The target is Baseplate protein J-like domain-containing protein.

Target sequence: MIMWFELLKRIQDVLIVCKVSAPVQLGAVIPQHANVDEIGKIMLVRGSETVNDESIENELLVTIYLEAWVRNDDPDLSVGYARISELEWQIDAALKQMRQAVGSLNEDICVLNGSNYQILDLKVKQKTGDLDALRPLLGSQYTIECRLFDLTREGGIY

Starting minibinder: HMSYKEQIKEVKKEIKKVGRELLKYLKAHYIGGGDYADEIKELQRELMELYDELDELKEKEREAQ

Co-folded model of the target and the binder:
């Protein structure tokens, strides 16, 4: 499995194992076409992949976007904020656990494409709301930065 | 007493040093068939702490501007 697709699946698997309440989909559609309900939906999207050799030899920066959406039909608009904030709290906890698994060298989490890549770090660099532009849907977008080593590149002694 | 800019430069040097050592052990472990799990785990932890320090220093530098 190619590295970036496997990375999406690893994030999906962590969200599921941590029992985030919304279903997790690989790939994004326009949220109005995604059948988002009060439980919500999470969509994972590949971002950029950038060689970062000036930091450390063989380092890659891979960006993953996570869109979280919930629906609120209640006339009390704060009910929607309560729903999206609960989902964000669950996502935040799951991503923190994933980062901890990376730091403890859990190979089922941190080793990709056989043994060709290793996740060095995973951080949420930004969270952005949707400005309530798509009511009754409420959205939150995470920018997740993943640092990896590409072990297939020539470097050092081996 | 070093400025934030100088502290950032020093942390980046340490990141590169630790990262090069980690890369060497990862290749020896996964490609070379050695057993370096303990060394890799220690270096991985060190590197993640350095990335946190770098982010913290960059935020402090931004706030001081």
């Amino acid at each position: 499995m190619i590295m970036w697709f496997e990375l999406l699946k690893r994030i999906q698997d962590v969200l599921i194992v941590c029992k985030v309440s919304a279903p997790v989909q690989l790939g994004a559609v326009i949220p109005q076409h995604a059948n988002v309900d009060e439980i919500g939906k999470i969509m994972l999207v590949r971002g950029s992949e950038t060689v970062n050799d000036e930091s450390i030899e063989n380092e890659l920066l891979v960006t993953i976007y996570l869109e979280a959406w919930v629906r609120n039909d209640d006339p009390d608009l704060s009910v929607g904020y309560a729903r999206i904030s609960e989902l964000e709290w669950q996502i935040d906890a799951a991503l923190k656990q994933m980062r901890q698994a990376v730091g403890s060298l859990n190979e089922d989490i941190c080793v990709l494409n056989g043994s060709n890549y290793q996740i060095l770090d995973l951080k949420v660099k930004q969270k952005t709301g949707d400005l309530d532009a798509l009511r009754p849907l409420l959205g939150s977008q995470y920018t997740i930065e993943c640092r990896l080593f590409d072990l297939t590149r020539e470097g050092g002694i081996y | 007493h070093m400025s934030y800019k100088e502290q950032i430069k020093e942390v980046k040097k340490e990141i590169k040093k630790v990262g090069r050592e980690l890369l060497k052990y990862l290749k020896a472990h996964y490609i070379g068939g050695g057993d370096y799990a303990d060394e890799i785990k220690e270096l991985q932890r060190e590197l993640m702490e350095l990335y946190d320090e770098l982010d913290e220093l960059k935020e402090k530098e931004r706030e001081a501007q």

All structures and effects on binding described here are inferred by computation, not observed in experiments.

## Round 1: D55M

What happens to binding when D55M replaces the binder's Asp55, which forms salt bridges from helix 2 to target Lys123 and Lys125?

Binding probably deteriorates, so the starting design remains the reference, the best design so far. Met55 finds no steady contact, and the likely cost is the loss of a negative charge beside two lysines.

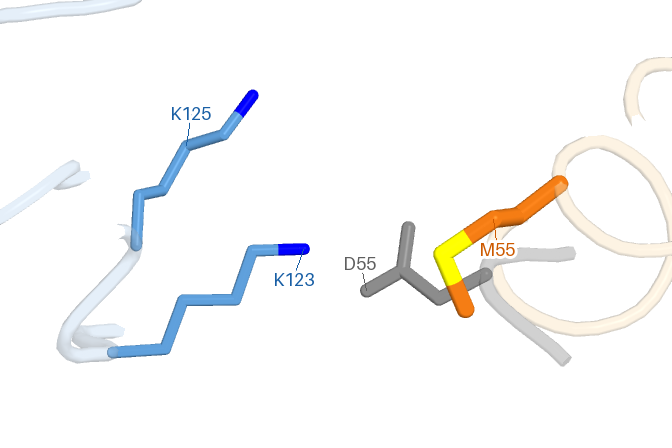
D55M is shown with target Lys123 and Lys125, with the old side chain gray, the new one orange and target residues blue. Only one of the repeated predictions is pictured each time, with dashes for its possible hydrogen bonds; the discussion ignores those that don't recur across predictions.

## Round 2: Y51F

Binder Tyr51, on helix 2, hydrogen-bonds to target Glu59 and rests against Asp121 and Arg147. What happens to binding in the Y51F variant?

It likely goes down sharply. No reliable pose emerges, so there are no contacts to explain the drop, though a wholly nonpolar ring may suit these charged surroundings poorly.

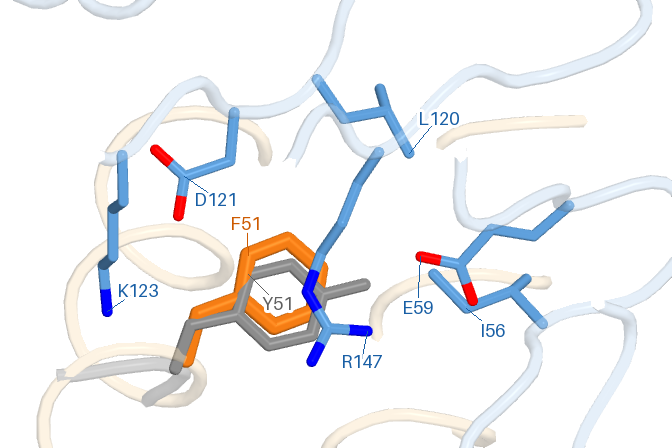
Y51F is shown with target Glu59, Asp121 and Arg147.

## Round 3: I15L

Binder Ile15, on helix 1, leans on target Ile56. Might the I15L variant be expected to bind more poorly?

Yes, poorer binding is expected. Leu15 only grazes target Ile56, suggesting that moving the side chain's branch point loosens a nonpolar fit.

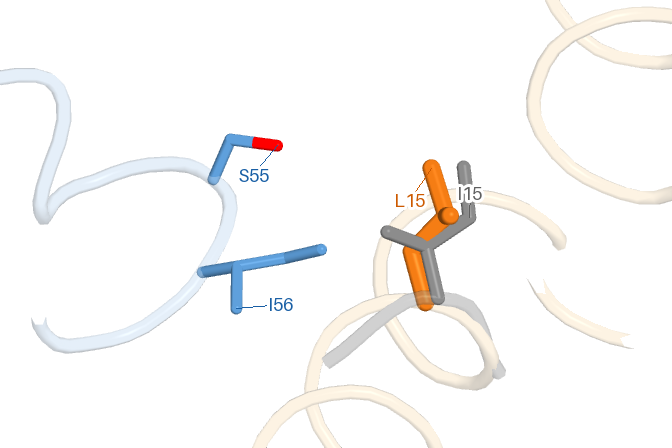
I15L appears beside target Ser55 and Ile56.

## Round 4: Q44R

Binder Gln44, on helix 2, lies against target Leu120 and hydrogen-bonds to its backbone. Would you agree that Q44R makes a better binder than the reference?

No; it is predicted to be about equal, and is not kept. Arg44 bonds to the backbone of target Val102 and Ile119 and touches Leu105 and Leu120, apparently trading one backbone anchor for another.

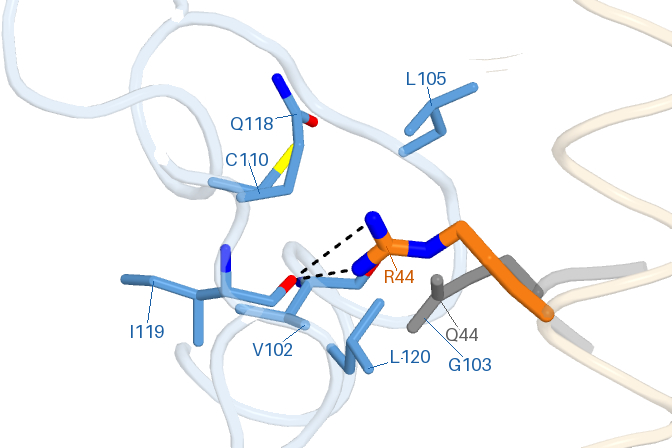
Q44R is shown with target Val102, Leu105, Ile119 and Leu120.

## Round 5: L23I

Binder Leu23, on helix 1, meets target Glu57, Asn58 and Phe149. What happens to binding when the binder carries L23I?

Binding probably deteriorates. Ile23 touches target Ile56 and Phe149, but binder Ile15, Leu22 and Leu26 each lose a contact, so packing along the helix may be disturbed.

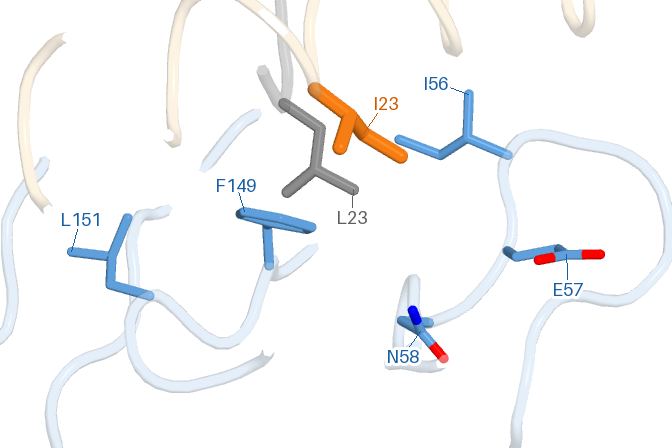
L23I appears with target Ile56, Glu57, Asn58 and Phe149.

## Round 6: L23F

What happens to binding in the L23F variant, where a ring replaces that same leucine against target Glu57, Asn58 and Phe149?

It likely goes far down. Phe23 contacts target Asn58, Phe149 and Leu151, while binder Lys27 leaves target Leu151 and binder Lys16 loses its backbone bond to target Glu54. These shifts do not clearly explain so large a drop.

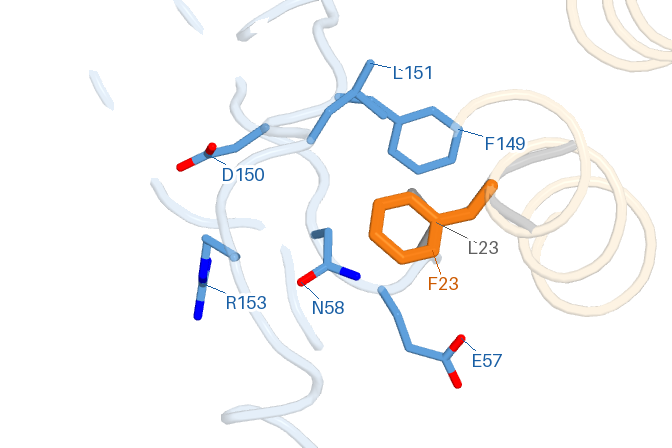
L23F is shown with target Asn58, Phe149 and Leu151.

## Round 7: Q44N

Might Q44N, which shortens the binder glutamine that touches target Leu120 and bonds to its backbone, be expected to weaken binding?

No; this variant should bind better, and it becomes the reference. Asn44 retains both interactions, and binder Leu23 now reaches target Ile56. A shorter amide may make the same bond with less flexibility to give up.

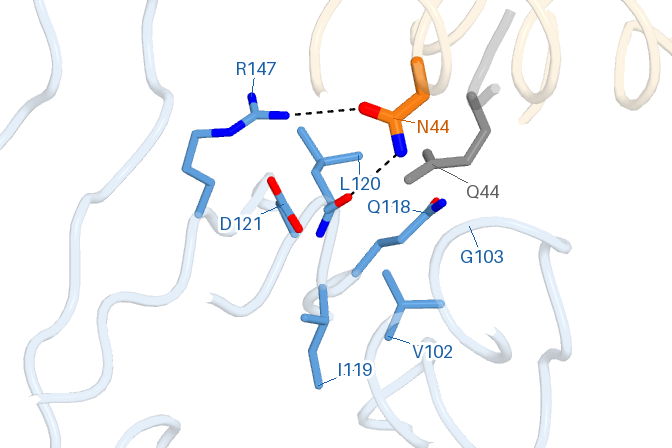
Q44N appears beside target Ile119, Leu120 and Asp121.

## Round 8: L23W

Binder Leu23 now sits against target Ile56 and Phe149. Is it fair to claim that L23W improves on the reference?

No; modelled binding is about equal, and leucine stays. Trp23 lies against target Glu57 and Phe149. Since this larger ring is tolerated, bulk alone is unlikely to explain phenylalanine's result, although the reference has changed in between.

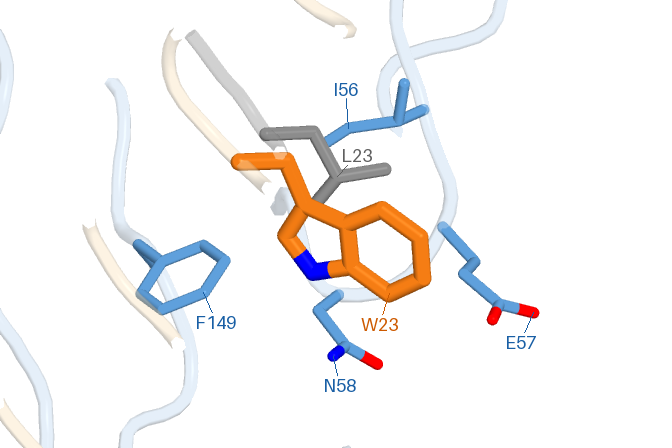
L23W is shown with target Ile56, Glu57 and Phe149.

## Round 9: Y30P

Binder Tyr30, on helix 1, rests on target Gln118 and Leu151 and hydrogen-bonds to the former. What happens to binding with Y30P?

Binding probably deteriorates. Pro30 scarcely reaches either residue and loses the hydrogen bond. Lacking a backbone NH, proline may also unsettle the helix.

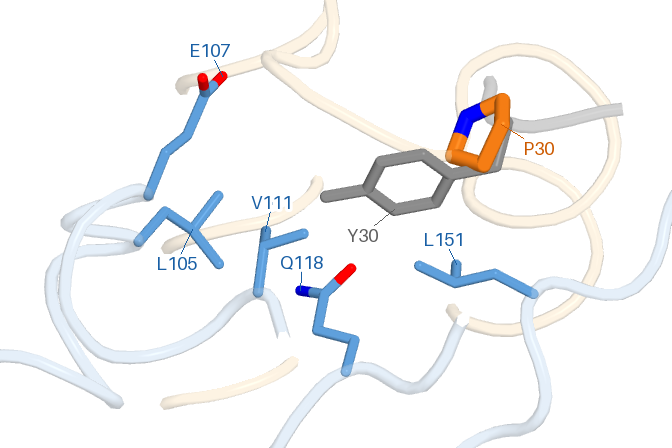
Y30P appears with target Gln118 and Leu151.

## Round 10: K41Q

Binder Lys41, on helix 2, touches target Ser104. What happens to binding in the K41Q variant?

It likely stays put, and the reference is unchanged. Gln41 makes the same contact, which suggests that the positive charge contributes little here.

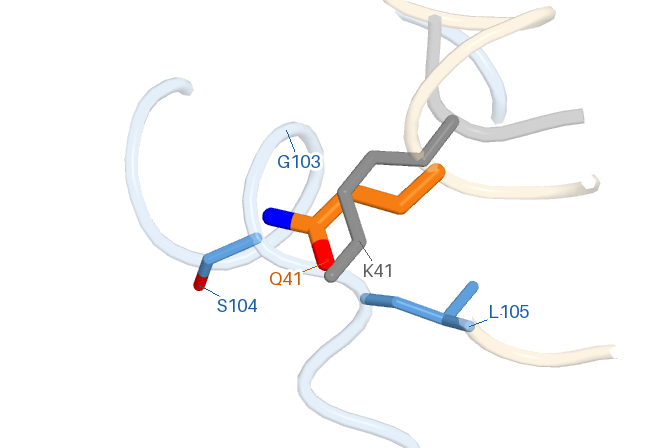
K41Q is shown beside target Gly103, Ser104 and Leu105.

## Round 11: I40W

Binder Ile40, on helix 2, presses against target Leu105. Might the I40W variant bind more poorly?

Yes, much poorer binding is expected. Trp40 touches target Leu105 and Gln118, but binder Asn44 no longer nestles against target Leu120. The bulky ring may prevent this stretch of helix from seating closely.

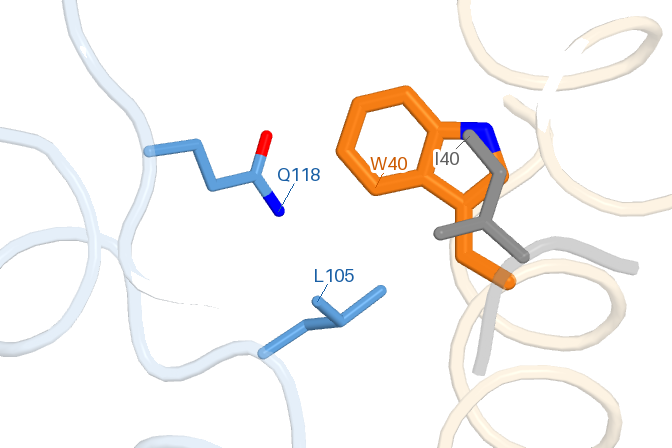
I40W appears with target Leu105 and Gln118.

## Round 12: L22V

Binder Leu22, on helix 1, contacts target Ile56. Would you agree that L22V makes a better binder?

No; the prediction is about equal, and the swap is dropped. Val22 has no stable contact, but binder Arg20 reaches target Ile56 and binder Lys27 forms a salt bridge with target Glu57, perhaps compensating.

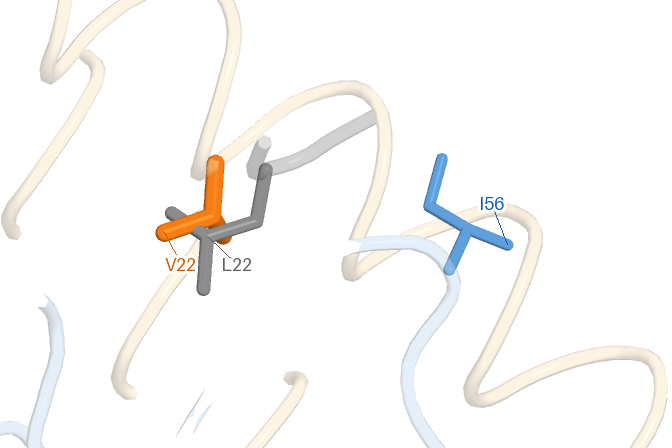
L22V is shown beside target Ile56.

## Round 13: K41R

What happens to binding when K41R puts arginine in place of the binder lysine touching target Ser104?

Binding probably stays level, so lysine remains. Arg41 keeps that contact, and binder Lys27 pairs with target Glu57 without evident benefit. Several long polar side chains seem to serve equally at position 41.

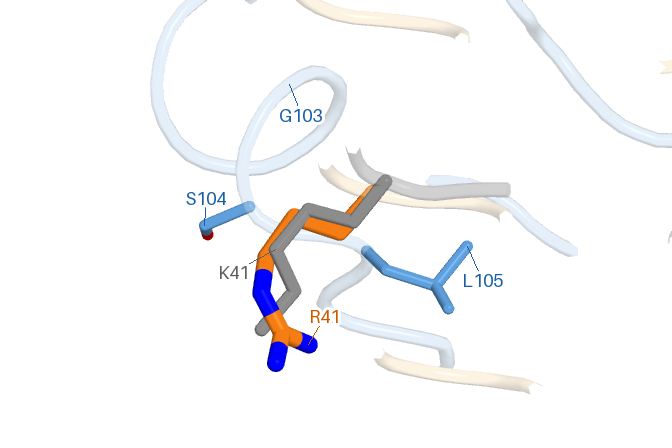
K41R appears with target Gly103, Ser104 and Leu105.

## Round 14: Y51W

In the reference, binder Tyr51 hydrogen-bonds to target Asn52 and lies against target Arg147. What happens to binding in the Y51W variant?

It likely goes up, and Y51W joins Q44N in the reference. Trp51 spreads across target Leu120, Asp121 and Arg147. Binder Lys12 gains a salt bridge to target Asp53, and binder Lys16 bonds to the backbone of target Asp53 and Ser55. The broader ring plausibly packs better while retaining a polar group, which phenylalanine lacks.

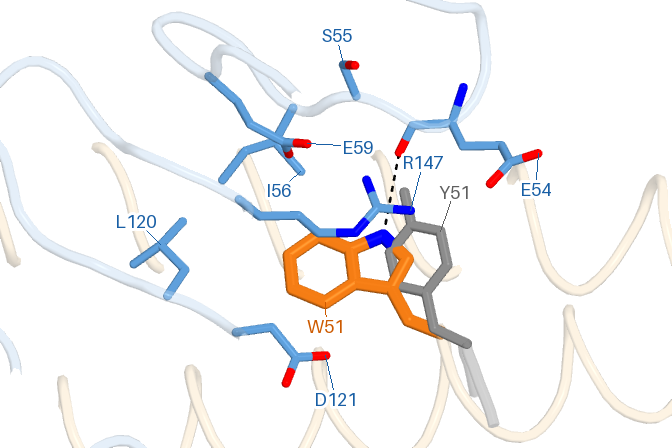
Y51W is shown with target Leu120, Asp121 and Arg147.

## Round 15: L54F

Binder Leu54, on helix 2, rests against the target's Glu54. Might L54F be expected to weaken binding?

Yes, weaker binding is expected. Phe54 holds no steady contact, and the new bonds from binder Lys12 and Lys16 disappear. The rigid ring may fit poorly beside this target loop.

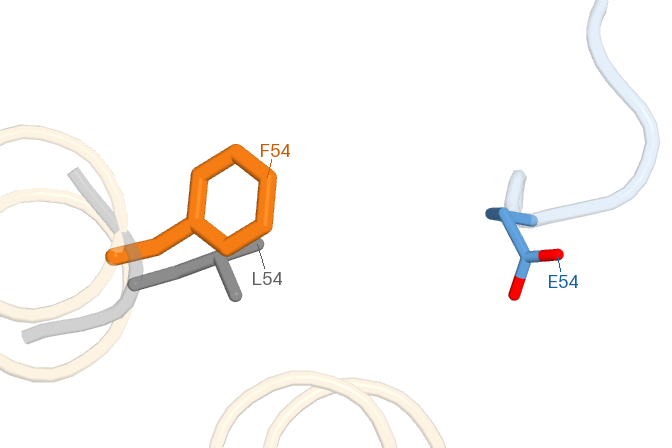
L54F appears beside target Glu54.

## Round 16: L54R

Is it fair to claim that L54R, which replaces the binder leucine against target Glu54 with a positive residue, beats the reference?

No; it is predicted to bind worse. Arg54 ends up near target Arg147, where like charges probably repel, and binder Lys12 loses its salt bridge to target Asp53.

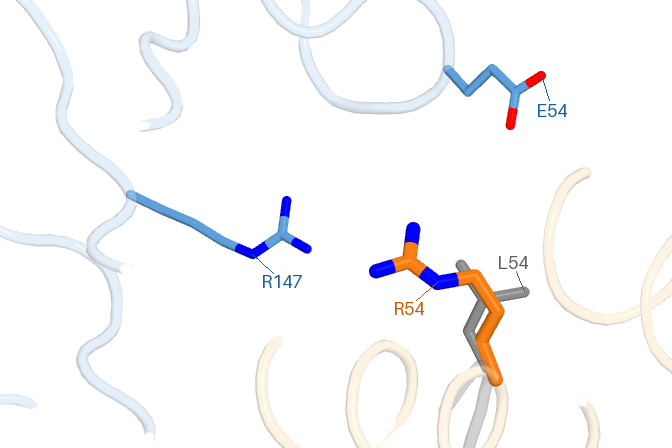
L54R is shown with target Glu54 and Arg147.

## Round 17: L23V

Binder Leu23 now touches target Glu57 and Phe149. What happens to binding when the binder carries L23V?

Binding probably improves, and the swap enters the reference. Val23 keeps both contacts and adds target Ile56, while binder Lys27 forms a salt bridge with target Glu57. Valine may let this loop settle closer, though the swaps at position 23, made on different references, follow no simple size rule.

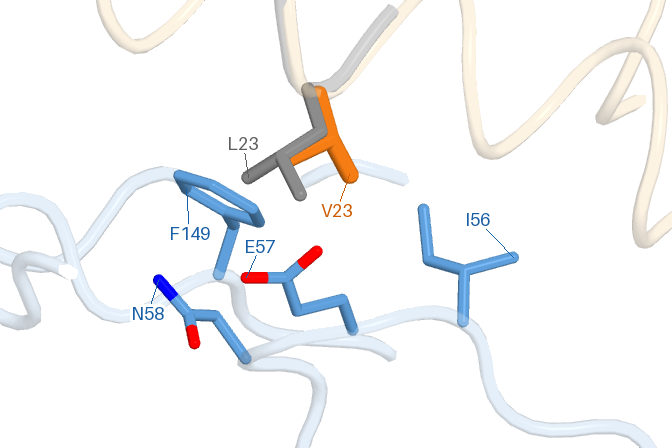
L23V appears with target Ile56, Glu57 and Phe149.

## Round 18: N44F

Binder Asn44 touches target Leu120 and hydrogen-bonds to its backbone. What happens to binding in the N44F variant?

It likely falls steeply, and asparagine stays. Phe44 contacts target Leu105 and Leu120 but cannot hydrogen-bond through its side chain. Glutamine, arginine and asparagine all bond to target backbone here, so losing that anchor is the probable cause.

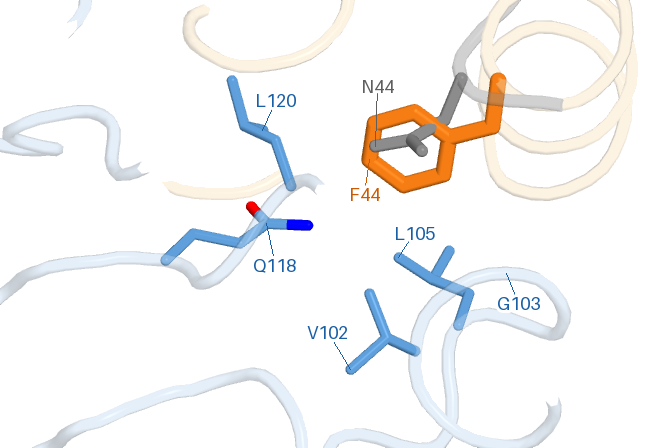
N44F is shown with target Leu105 and Leu120.

## Which design comes out best?

The L23V/Q44N/Y51W variant does. It is predicted to bind far better than the starting design, with a confidently modelled interface.

Final sequence: HMSYKEQIKEVKKEIKKVGRELVKYLKAHYIGGGDYADEIKELNRELMELWDELDELKEKEREAQ

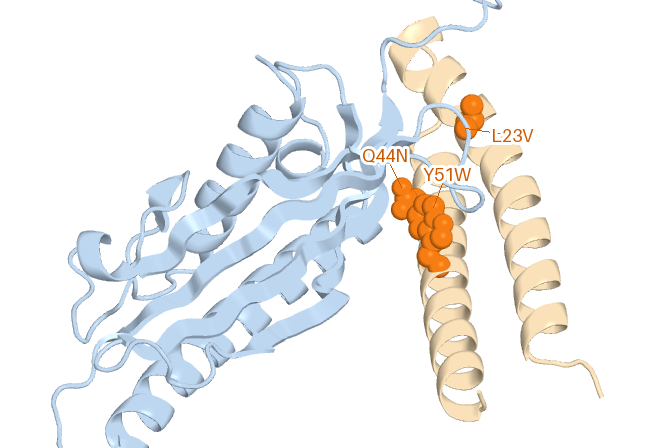
The final complex shows the target in pale blue and the binder in pale orange, with the L23V/Q44N/Y51W side chains as orange spheres.

## What does this target want from a binder?

On binder helix 2, the predictions favor a short hydrogen-bonding side chain, Asn44, for the backbone of target Leu120, and a broad ring, Trp51, across target Leu120, Asp121 and Arg147. They also favor an acid at binder position 55, facing target Lys123 and Lys125. Binder Asp52 similarly pairs with target Arg99 and Lys123, though it is never varied. Medium-sized aliphatic residues suit binder positions 40 and 54.

On helix 1, they favor Ile15, Val23 against target Ile56, Glu57 and Phe149, and Tyr30 against target Gln118 and Leu151. Binder positions 22 and 41 tolerate the swaps tried.

The changes to avoid, by these predictions, are above all phenylalanine at binder positions 23, 44 or 51 and tryptophan at 40. Leucine at 15, isoleucine at 23, proline at 30, phenylalanine or arginine at 54 and methionine at 55 are also expected to weaken binding.